Student: The target is small ribosomal subunit protein uS17 from Leptonema illini: MKERNKNLRIVQGRVVSDAMDKTRVILLETFYTHPKFRKIVKVSRRLKIHDERNESKKDDIVQAVETRPLSRQKRHRLFKIIQRGQI

The starting minibinder has 93 residues: SHREEFEGLSFDEQIRILRKALEFAERTGQEDAILIARSLIRQVREFKAIAAGRATEEIIRYQKANFALSFQAIMDVFRENGLEGEAARYLNQ

The predicted pose of the binder on its target:
């Protein structure tokens, strides 16, 4: 029974902090329509994600997937590291 | 990396290639690729709907670069499972 997880959203961002055990902060860039000027603007926000094995590092580009809340601030987990930032 | 190949696609071309990738992922049981492709189709559709006449060329170029990186993640799943050549042929039909 895997169908109920097929609608989970993937988000993508750059890791900006790897200082916490099993936790990463990623920078997401999203778009919204400005209510007065009706123009699309790009905004950044920070998102905490769970990284159980501490696999991702600062400057990596990662995908995170929605999960049950792991804490007040962690509602996503590391899904895939797309690009390593530090070689 | 094949990321640069996908940076020039229009929104409709992005949706079309994503649907082909999703179909291949479903036929081959590649659940991670299914998840990525479905999420990305929704995101491209949502962006296309709000971008009509309101997005600058800079924002559109940014979306195209992010699409290419996300699509490469799908191709990486296929590569990790020995399916990259077969996937590439399927996408070029």
């Amino acid at each position: 029974m895997k169908e109920r997880n097929k609608n989970l959203r993937i988000v993508q961002g750059r890791v900006v902090s790897d200082a916490m055990d099993k936790t990463r902060v990623i920078l997401l860039e999203t778009f919204y329509t400005h209510p007065k000027f009706r123009k699309i603007v790009k905004v950044s926000r920070r998102l905490k994600i769970h990284d159980e094995r501490n696999e991702s590092k600062k400057d990596d580009i990662v995908q995170a997937v929605e999960t049950r809340p792991l804490s007040r601030q962690k509602r996503h987990r590391l899904f895939k590291i797309i690009q390593r930032g530090q070689i | 990396s094949h990321r640069e190949e996908f940076e020039g696609l229009s929104f409709d071309e992005q949706i079309r290639i994503l649907r082909k990738a999703l179909e291949f992922a479903e036929r081959t049981g590649q659940e991670d690729a299914i998840l990525i492709a479905r999420s990305l189709i929704r995101q491209v559709r949502e962006f296309k709907a709000i971008a009509a006449g309101r997005a600058t060329e800079e924002i559109i170029r940014y979306q195209k670069a992010n699409f290419a990186l996300s699509f490469q993640a799908i191709m990486d799943v296929f590569r990790e499972n020995g399916l990259e050549g077969e996937a590439a042929r399927y996408l070029n039909q």

Where do they meet?

Tutor: The binder's helices 3 and 4 lie against target strands and nearby loops. The target offers hydrophobic patches around Phe31 and Ile40 and around Ile10, Phe79 and Ile82, bordered by lysines and arginines. Every structure and binding effect here is a computed estimate that only experiments could confirm.

Student: The first trial is Tyr62→Arg, in helix 4. What happens?

Tutor: It is expected to hurt. Tyr62 hydrogen-bonds to the target's Glu29 and rests against Phe31 and Lys42. Arginine makes a salt bridge with Glu29, but loses Phe31 and brings positive charge near Lys42, probably a poor exchange.

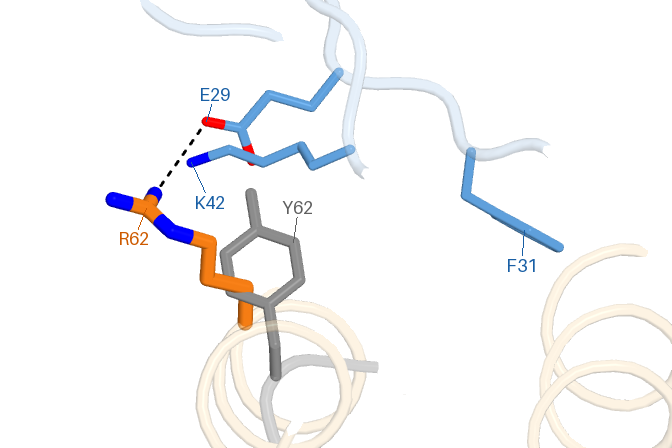
Tyr62→Arg beside the target's Glu29, Phe31 and Lys42, with the old side chain gray, the new one orange and target residues blue. Throughout, dashed lines are the polar contacts of just the one model drawn; the text counts only contacts that most of the models share.

Student: What about Ser70→Arg, in the same helix?

Tutor: This is expected to be a much weaker binder. Ser70 hydrogen-bonds to the target's Gln12. Arginine merely leans on Gln12 and bonds to the backbone of Ile10, while the binder's Arg42 loses its bond to the target's Leu8 backbone. A small polar group seems to fit better.

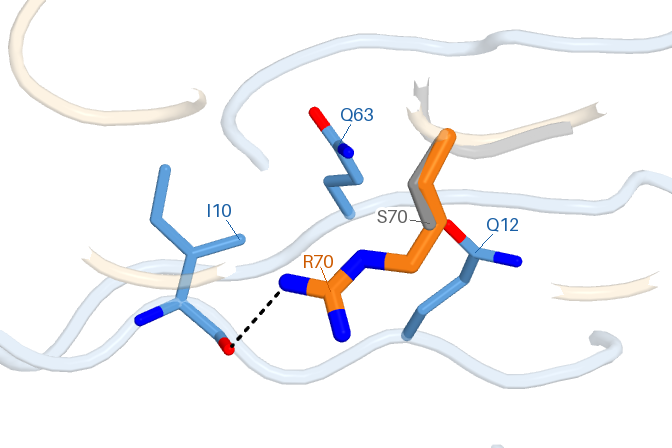
Ser70→Arg with the target's Ile10, Gln12 and Gln63.

Student: And Ile36→Met, in helix 3?

Tutor: That swap is expected to help, and it enters the running best. Isoleucine touches only the target's Phe79, whereas methionine also reaches Ile10 and Lys80, and the binder's Ile50 picks up the target's Phe31. The longer, flexible chain plausibly covers the patch better, although the binder's Arg42 and Arg54 lose contact with Leu8 and Ile40, respectively.

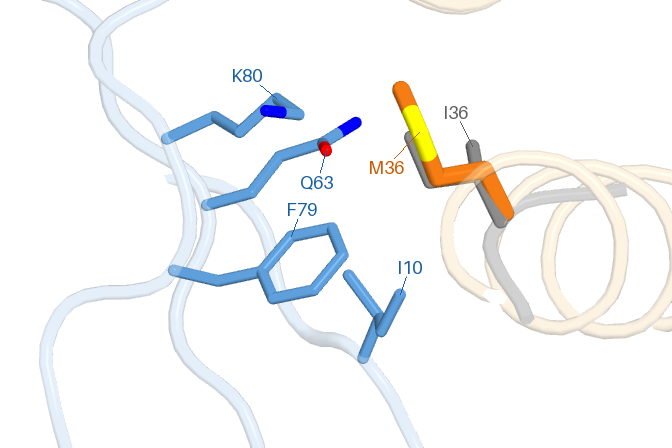
Ile36→Met with the target's Ile10, Gln63, Phe79 and Lys80.

Student: How does Leu35→Val do next door?

Tutor: Predicted binding is about the same, so Leu35 stays. Both side chains lie against the target's Ile10, suggesting that a shorter hydrophobic group is enough for that contact.

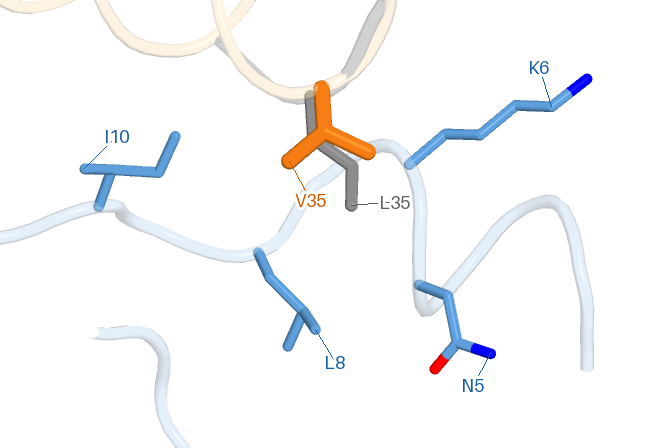
Leu35→Val with the target's Asn5, Lys6, Leu8 and Ile10.

Student: Further along helix 3, what comes of Phe47→Met?

Tutor: It is expected to make little difference, and Phe47 remains. The ring rests on the target's Phe31, while methionine finds no lasting partner. The binder's Leu69 gains contact with the target's Gln83, which may compensate, or the ring may contribute little at this stage.

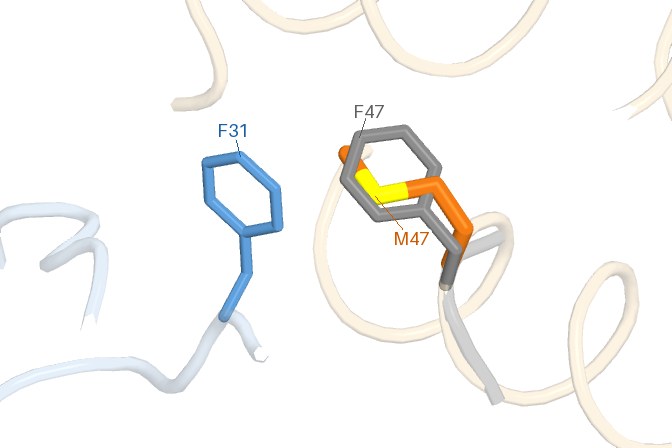
Phe47→Met with the target's Phe31.

Student: What does Ile59→Glu do in helix 4?

Tutor: It is expected to give a stronger binder and is carried forward. Isoleucine touches the target's Phe31 and Ile40, and glutamate keeps only Ile40, with no salt bridge. The benefit may be indirect: the binder's Phe47 now reaches Ile40, its Ile50 reaches Thr33, and its Gly53 backbone hydrogen-bonds to the target's Arg38. Negative charge may also suit this basic target.

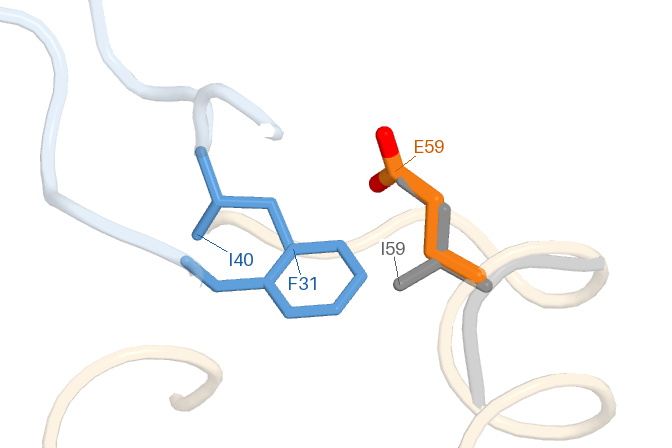
Ile59→Glu with the target's Phe31 and Ile40.

Student: Then what about Gly53→Val, in the loop between those helices?

Tutor: Expect it to hurt badly. The backbone hydrogen bond to the target's Arg38 disappears, and valine makes no steady contact of its own. The binder's Phe47 also leaves the target's Ile40. Glycine can adopt backbone angles that branched valine resists, so the loop's shape may depend on it.

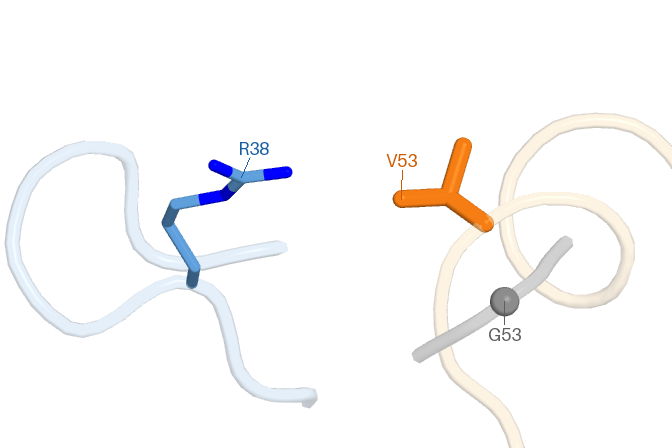
Gly53→Val with the target's Arg38.

Student: How does Gln43→Trp fare in helix 3?

Tutor: The result is expected to be a far weaker binder. Gln43 only grazes the target's Ile10 here, and tryptophan settles on nothing. The binder's Glu46 loses its salt bridge to the target's Arg9, and Phe47 loses Ile40. New polar links to the target's Lys80 and Gln12 appear elsewhere, so the bulky ring perhaps shifts the whole fit.

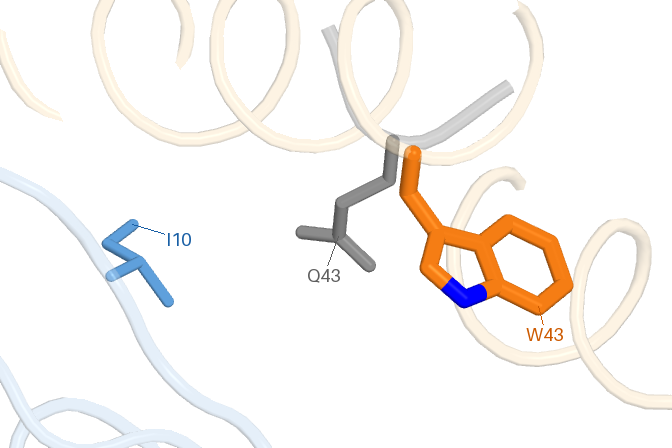
Gln43→Trp with the target's Ile10.

Student: And Asp32→Asn, near the start of that helix?

Tutor: No real change is expected, so Asp32 is kept. These similarly sized side chains both rest on the target's Phe79. Aspartate has no salt bridge in this design, which may be why its charge is not missed.

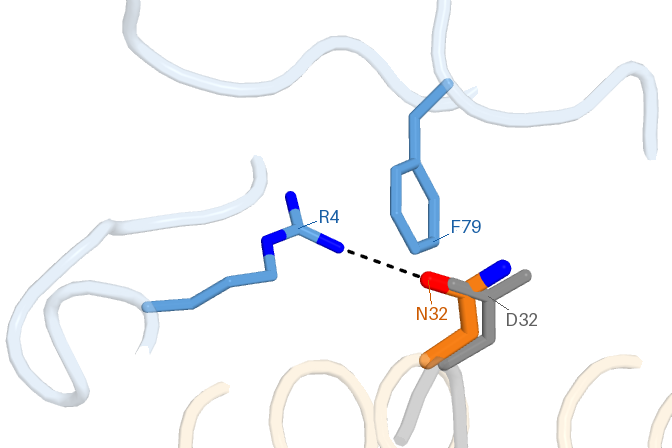
Asp32→Asn with the target's Arg4 and Phe79.

Student: What happens with Ser39→Asn in helix 3 and Val77→Glu in helix 4 together?

Tutor: The pair is expected to help, and both join the running best. Ser39 hydrogen-bonds to the backbone of the target's Ile10; asparagine keeps that bond, adds one to the Leu8 backbone and lies against Arg9. Val77 just touches the target's Lys80, whereas glutamate forms a salt bridge with it. The binder's Asp32 also pairs with Lys80, while its Glu80 lets go and its Met36 leaves Ile10. Both swaps make chemical sense, but their contributions cannot be separated.

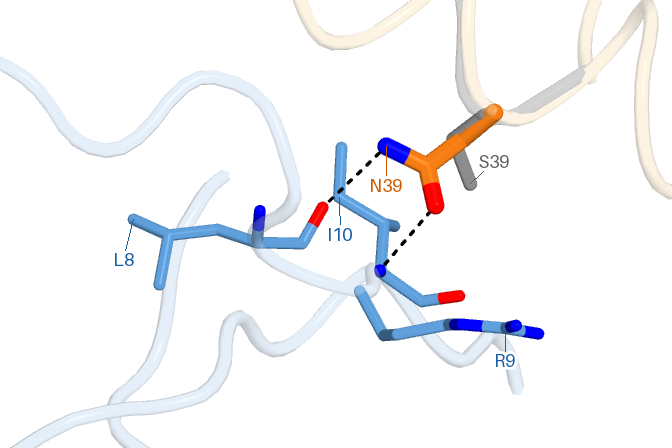
Ser39→Asn with the target's Leu8, Arg9 and Ile10.

Student: What about Glu46→Asp in helix 3 with Leu69→Phe in helix 4?

Tutor: Together they are expected to hurt considerably. Glu46 brushes the target's Arg9, and the shorter aspartate has no steady partner. Leu69 sits on the target's Ile61 and Ile82, and phenylalanine adds Gln12 and Gln83. Yet the binder's Gln43 loses its bond to the Ile10 backbone, and Ile50 loses Phe31 and Tyr32. The ring may push the binder out of position, though either swap could be responsible.

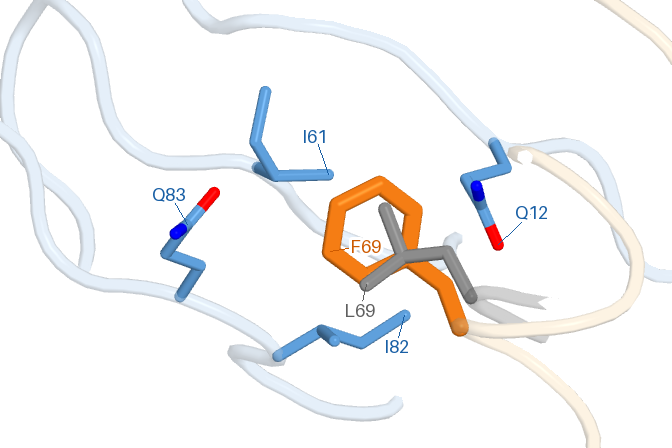
Leu69→Phe with the target's Gln12, Ile61, Ile82 and Gln83.

Student: How about Ile50→Asn, toward the end of helix 3?

Tutor: A much weaker binder is expected. Ile50 nestles among the target's Phe31, Tyr32, Thr33 and Ile40, while asparagine only skims the last two. The binder's Arg54 also loses Lys39 and Ile40, and its Tyr62 no longer rests on Glu29. A polar amide probably cannot replace the hydrophobic bulk that anchors this region.

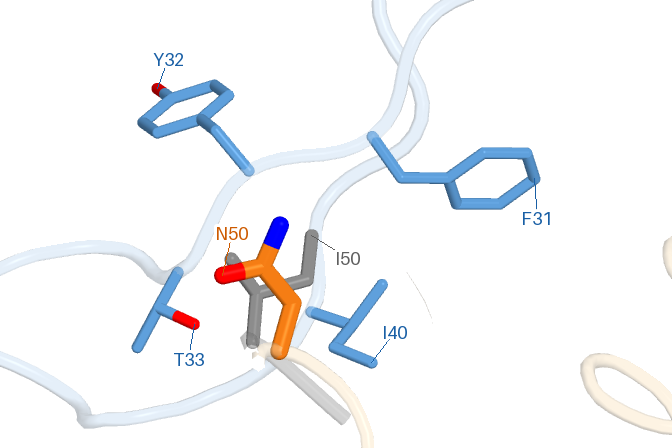
Ile50→Asn with the target's Phe31, Tyr32, Thr33 and Ile40.

Student: And Ala55→Met, in the loop?

Tutor: That one is expected to hurt. Alanine touches the target's Ile40, and methionine extends to Phe31 as well. However, the binder's Phe47 loses Ile40, and its Ile50 loses Tyr32 and Thr33. The larger side chain seems to crowd neighbours that already cover the patch.

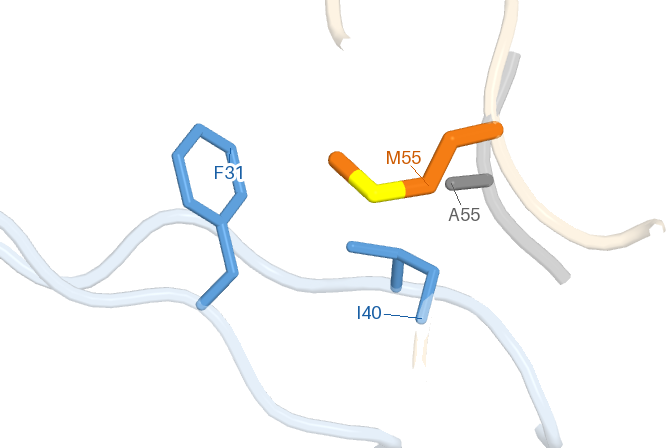
Ala55→Met with the target's Phe31 and Ile40.

Student: Back at position 32, what does Asp32→Tyr do?

Tutor: It is expected to make a far weaker binder. Tyrosine still touches the target's Phe79 and Lys80 and adds a hydrogen bond to the target's Gln63, but gives up the salt bridge Asp32 now has with Lys80. The binder's Met36 moves off Phe79 toward Ile10 and Gln63, and contacts with the target's Ile40 and Lys39 thin out. Since asparagine was tolerated earlier, bulk may matter as well as the lost charge.

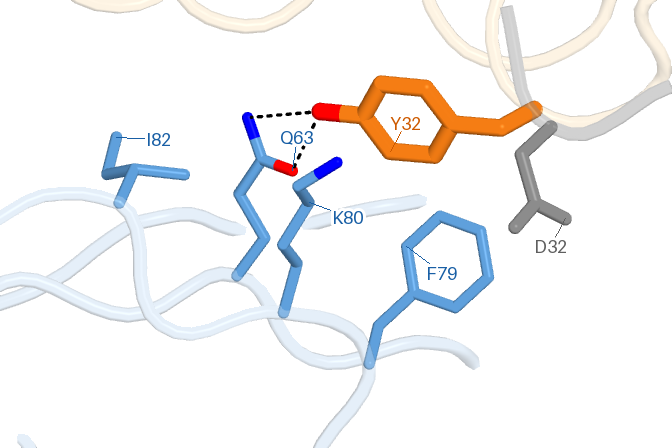
Asp32→Tyr with the target's Gln63, Phe79, Lys80 and Ile82.

Student: What about its neighbour, with Glu31→Gln?

Tutor: The swap is expected to be neutral and is not kept. Glu31 pairs with the target's Lys2 in the starting design, but in the running best it has no steady contact, and neither does glutamine. There is apparently little to lose.

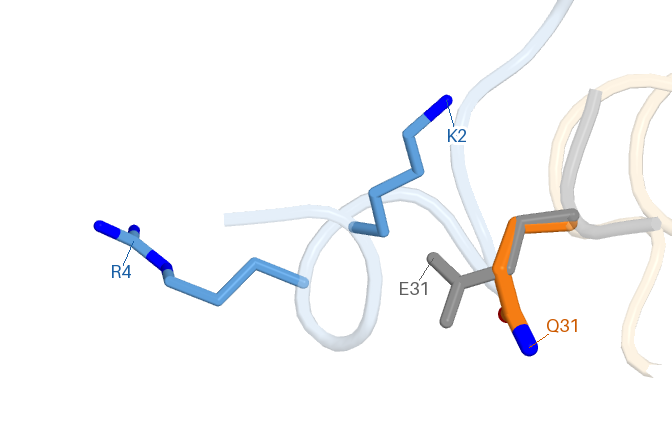
Glu31→Gln with the target's Lys2 and Arg4.

Student: And Arg38→Ala, in the binder's helix 3?

Tutor: Binding is expected to stay much the same, so the arginine remains. It makes only glancing contact with the target's Lys6, and alanine makes none that lasts. This position seems peripheral.

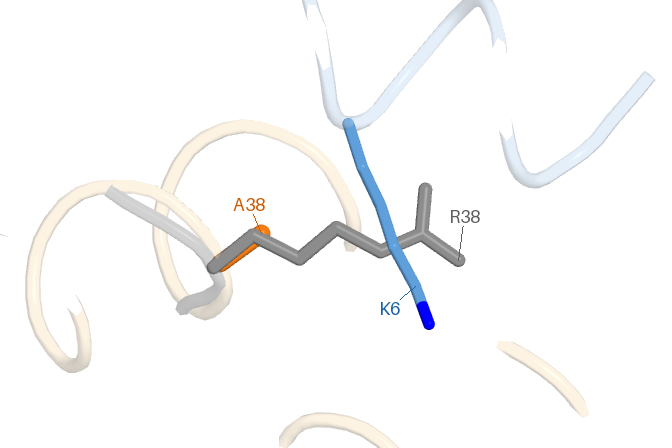
The binder's Arg38→Ala with the target's Lys6.

Student: What comes of combining Asn39→Asp with Leu69→Val?

Tutor: This is expected to be a much weaker binder, and it cannot be placed reliably on the target, so its contacts are unknown. In the running best, Asn39 bonds to the backbone of the target's Leu8 and Ile10, and Leu69 covers Ile61 and Ile82. Aspartate lacks the amide that donates hydrogen bonds, and valine has less reach. Either or both could explain the result.

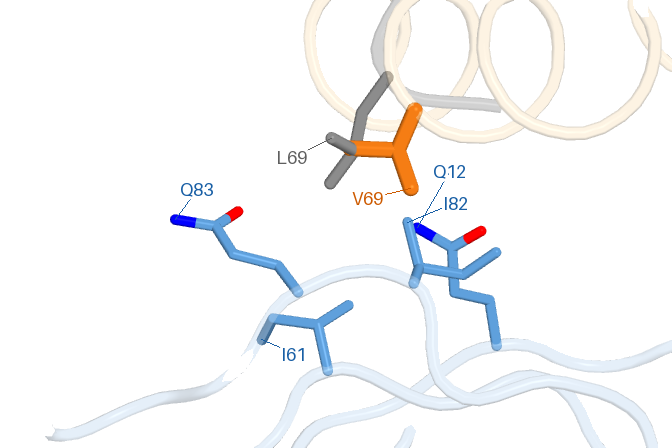
Leu69→Val with the target's Gln12, Ile61, Ile82 and Gln83.

Student: Which design is best overall?

Tutor: The one carrying Ile36→Met, Ser39→Asn, Ile59→Glu and Val77→Glu. It is expected to be a far stronger binder than the start, and its interface is predicted with confidence.

Its sequence is: SHREEFEGLSFDEQIRILRKALEFAERTGQEDAILMARNLIRQVREFKAIAAGRATEEEIRYQKANFALSFQAIMDEFRENGLEGEAARYLNQ

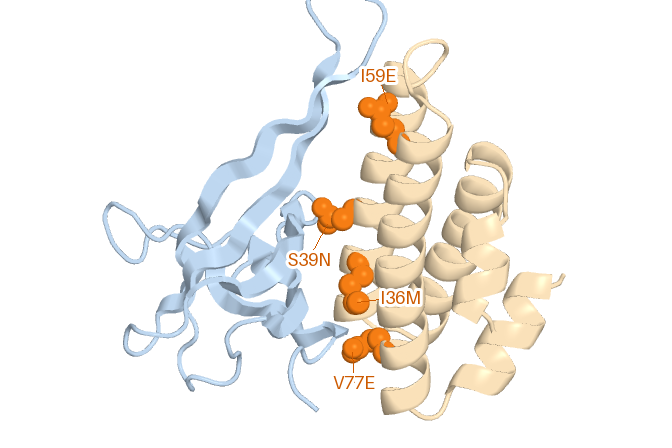
The final complex, with the target pale blue, the binder pale orange and the side chains that differ from the start as orange spheres.

Student: So what does this target want from a binder?

Tutor: The predictions favor hydrophobic cover on both patches. Around the target's Phe31 and Ile40, that means the binder's Ile50, supported by a small Ala55 and by Tyr62, which also bonds to Glu29. Gly53 appears to shape the adjoining loop, and glutamate is preferred to isoleucine at 59. On the other patch, flexible Met36 covers the target's Phe79, while Leu69 lies on Ile61 and Ile82.

They also favor modest polar side chains, with Asn39 and Gln43 along the backbone of the target's Leu8 and Ile10, and Ser70 at Gln12. Acidic Asp32 and Glu77 pair with the target's Lys80, though Asn39 and Glu77 are supported only as a pair. Binder positions 31, 35, 38 and 47 tolerate the swaps tried.

The predictions argue against arginine at 62 or 70, bulkier side chains at 32, 43, 53 or 55, asparagine at 50, and both double swaps involving Leu69. A new contact seems to be worth little if it dislodges those around it.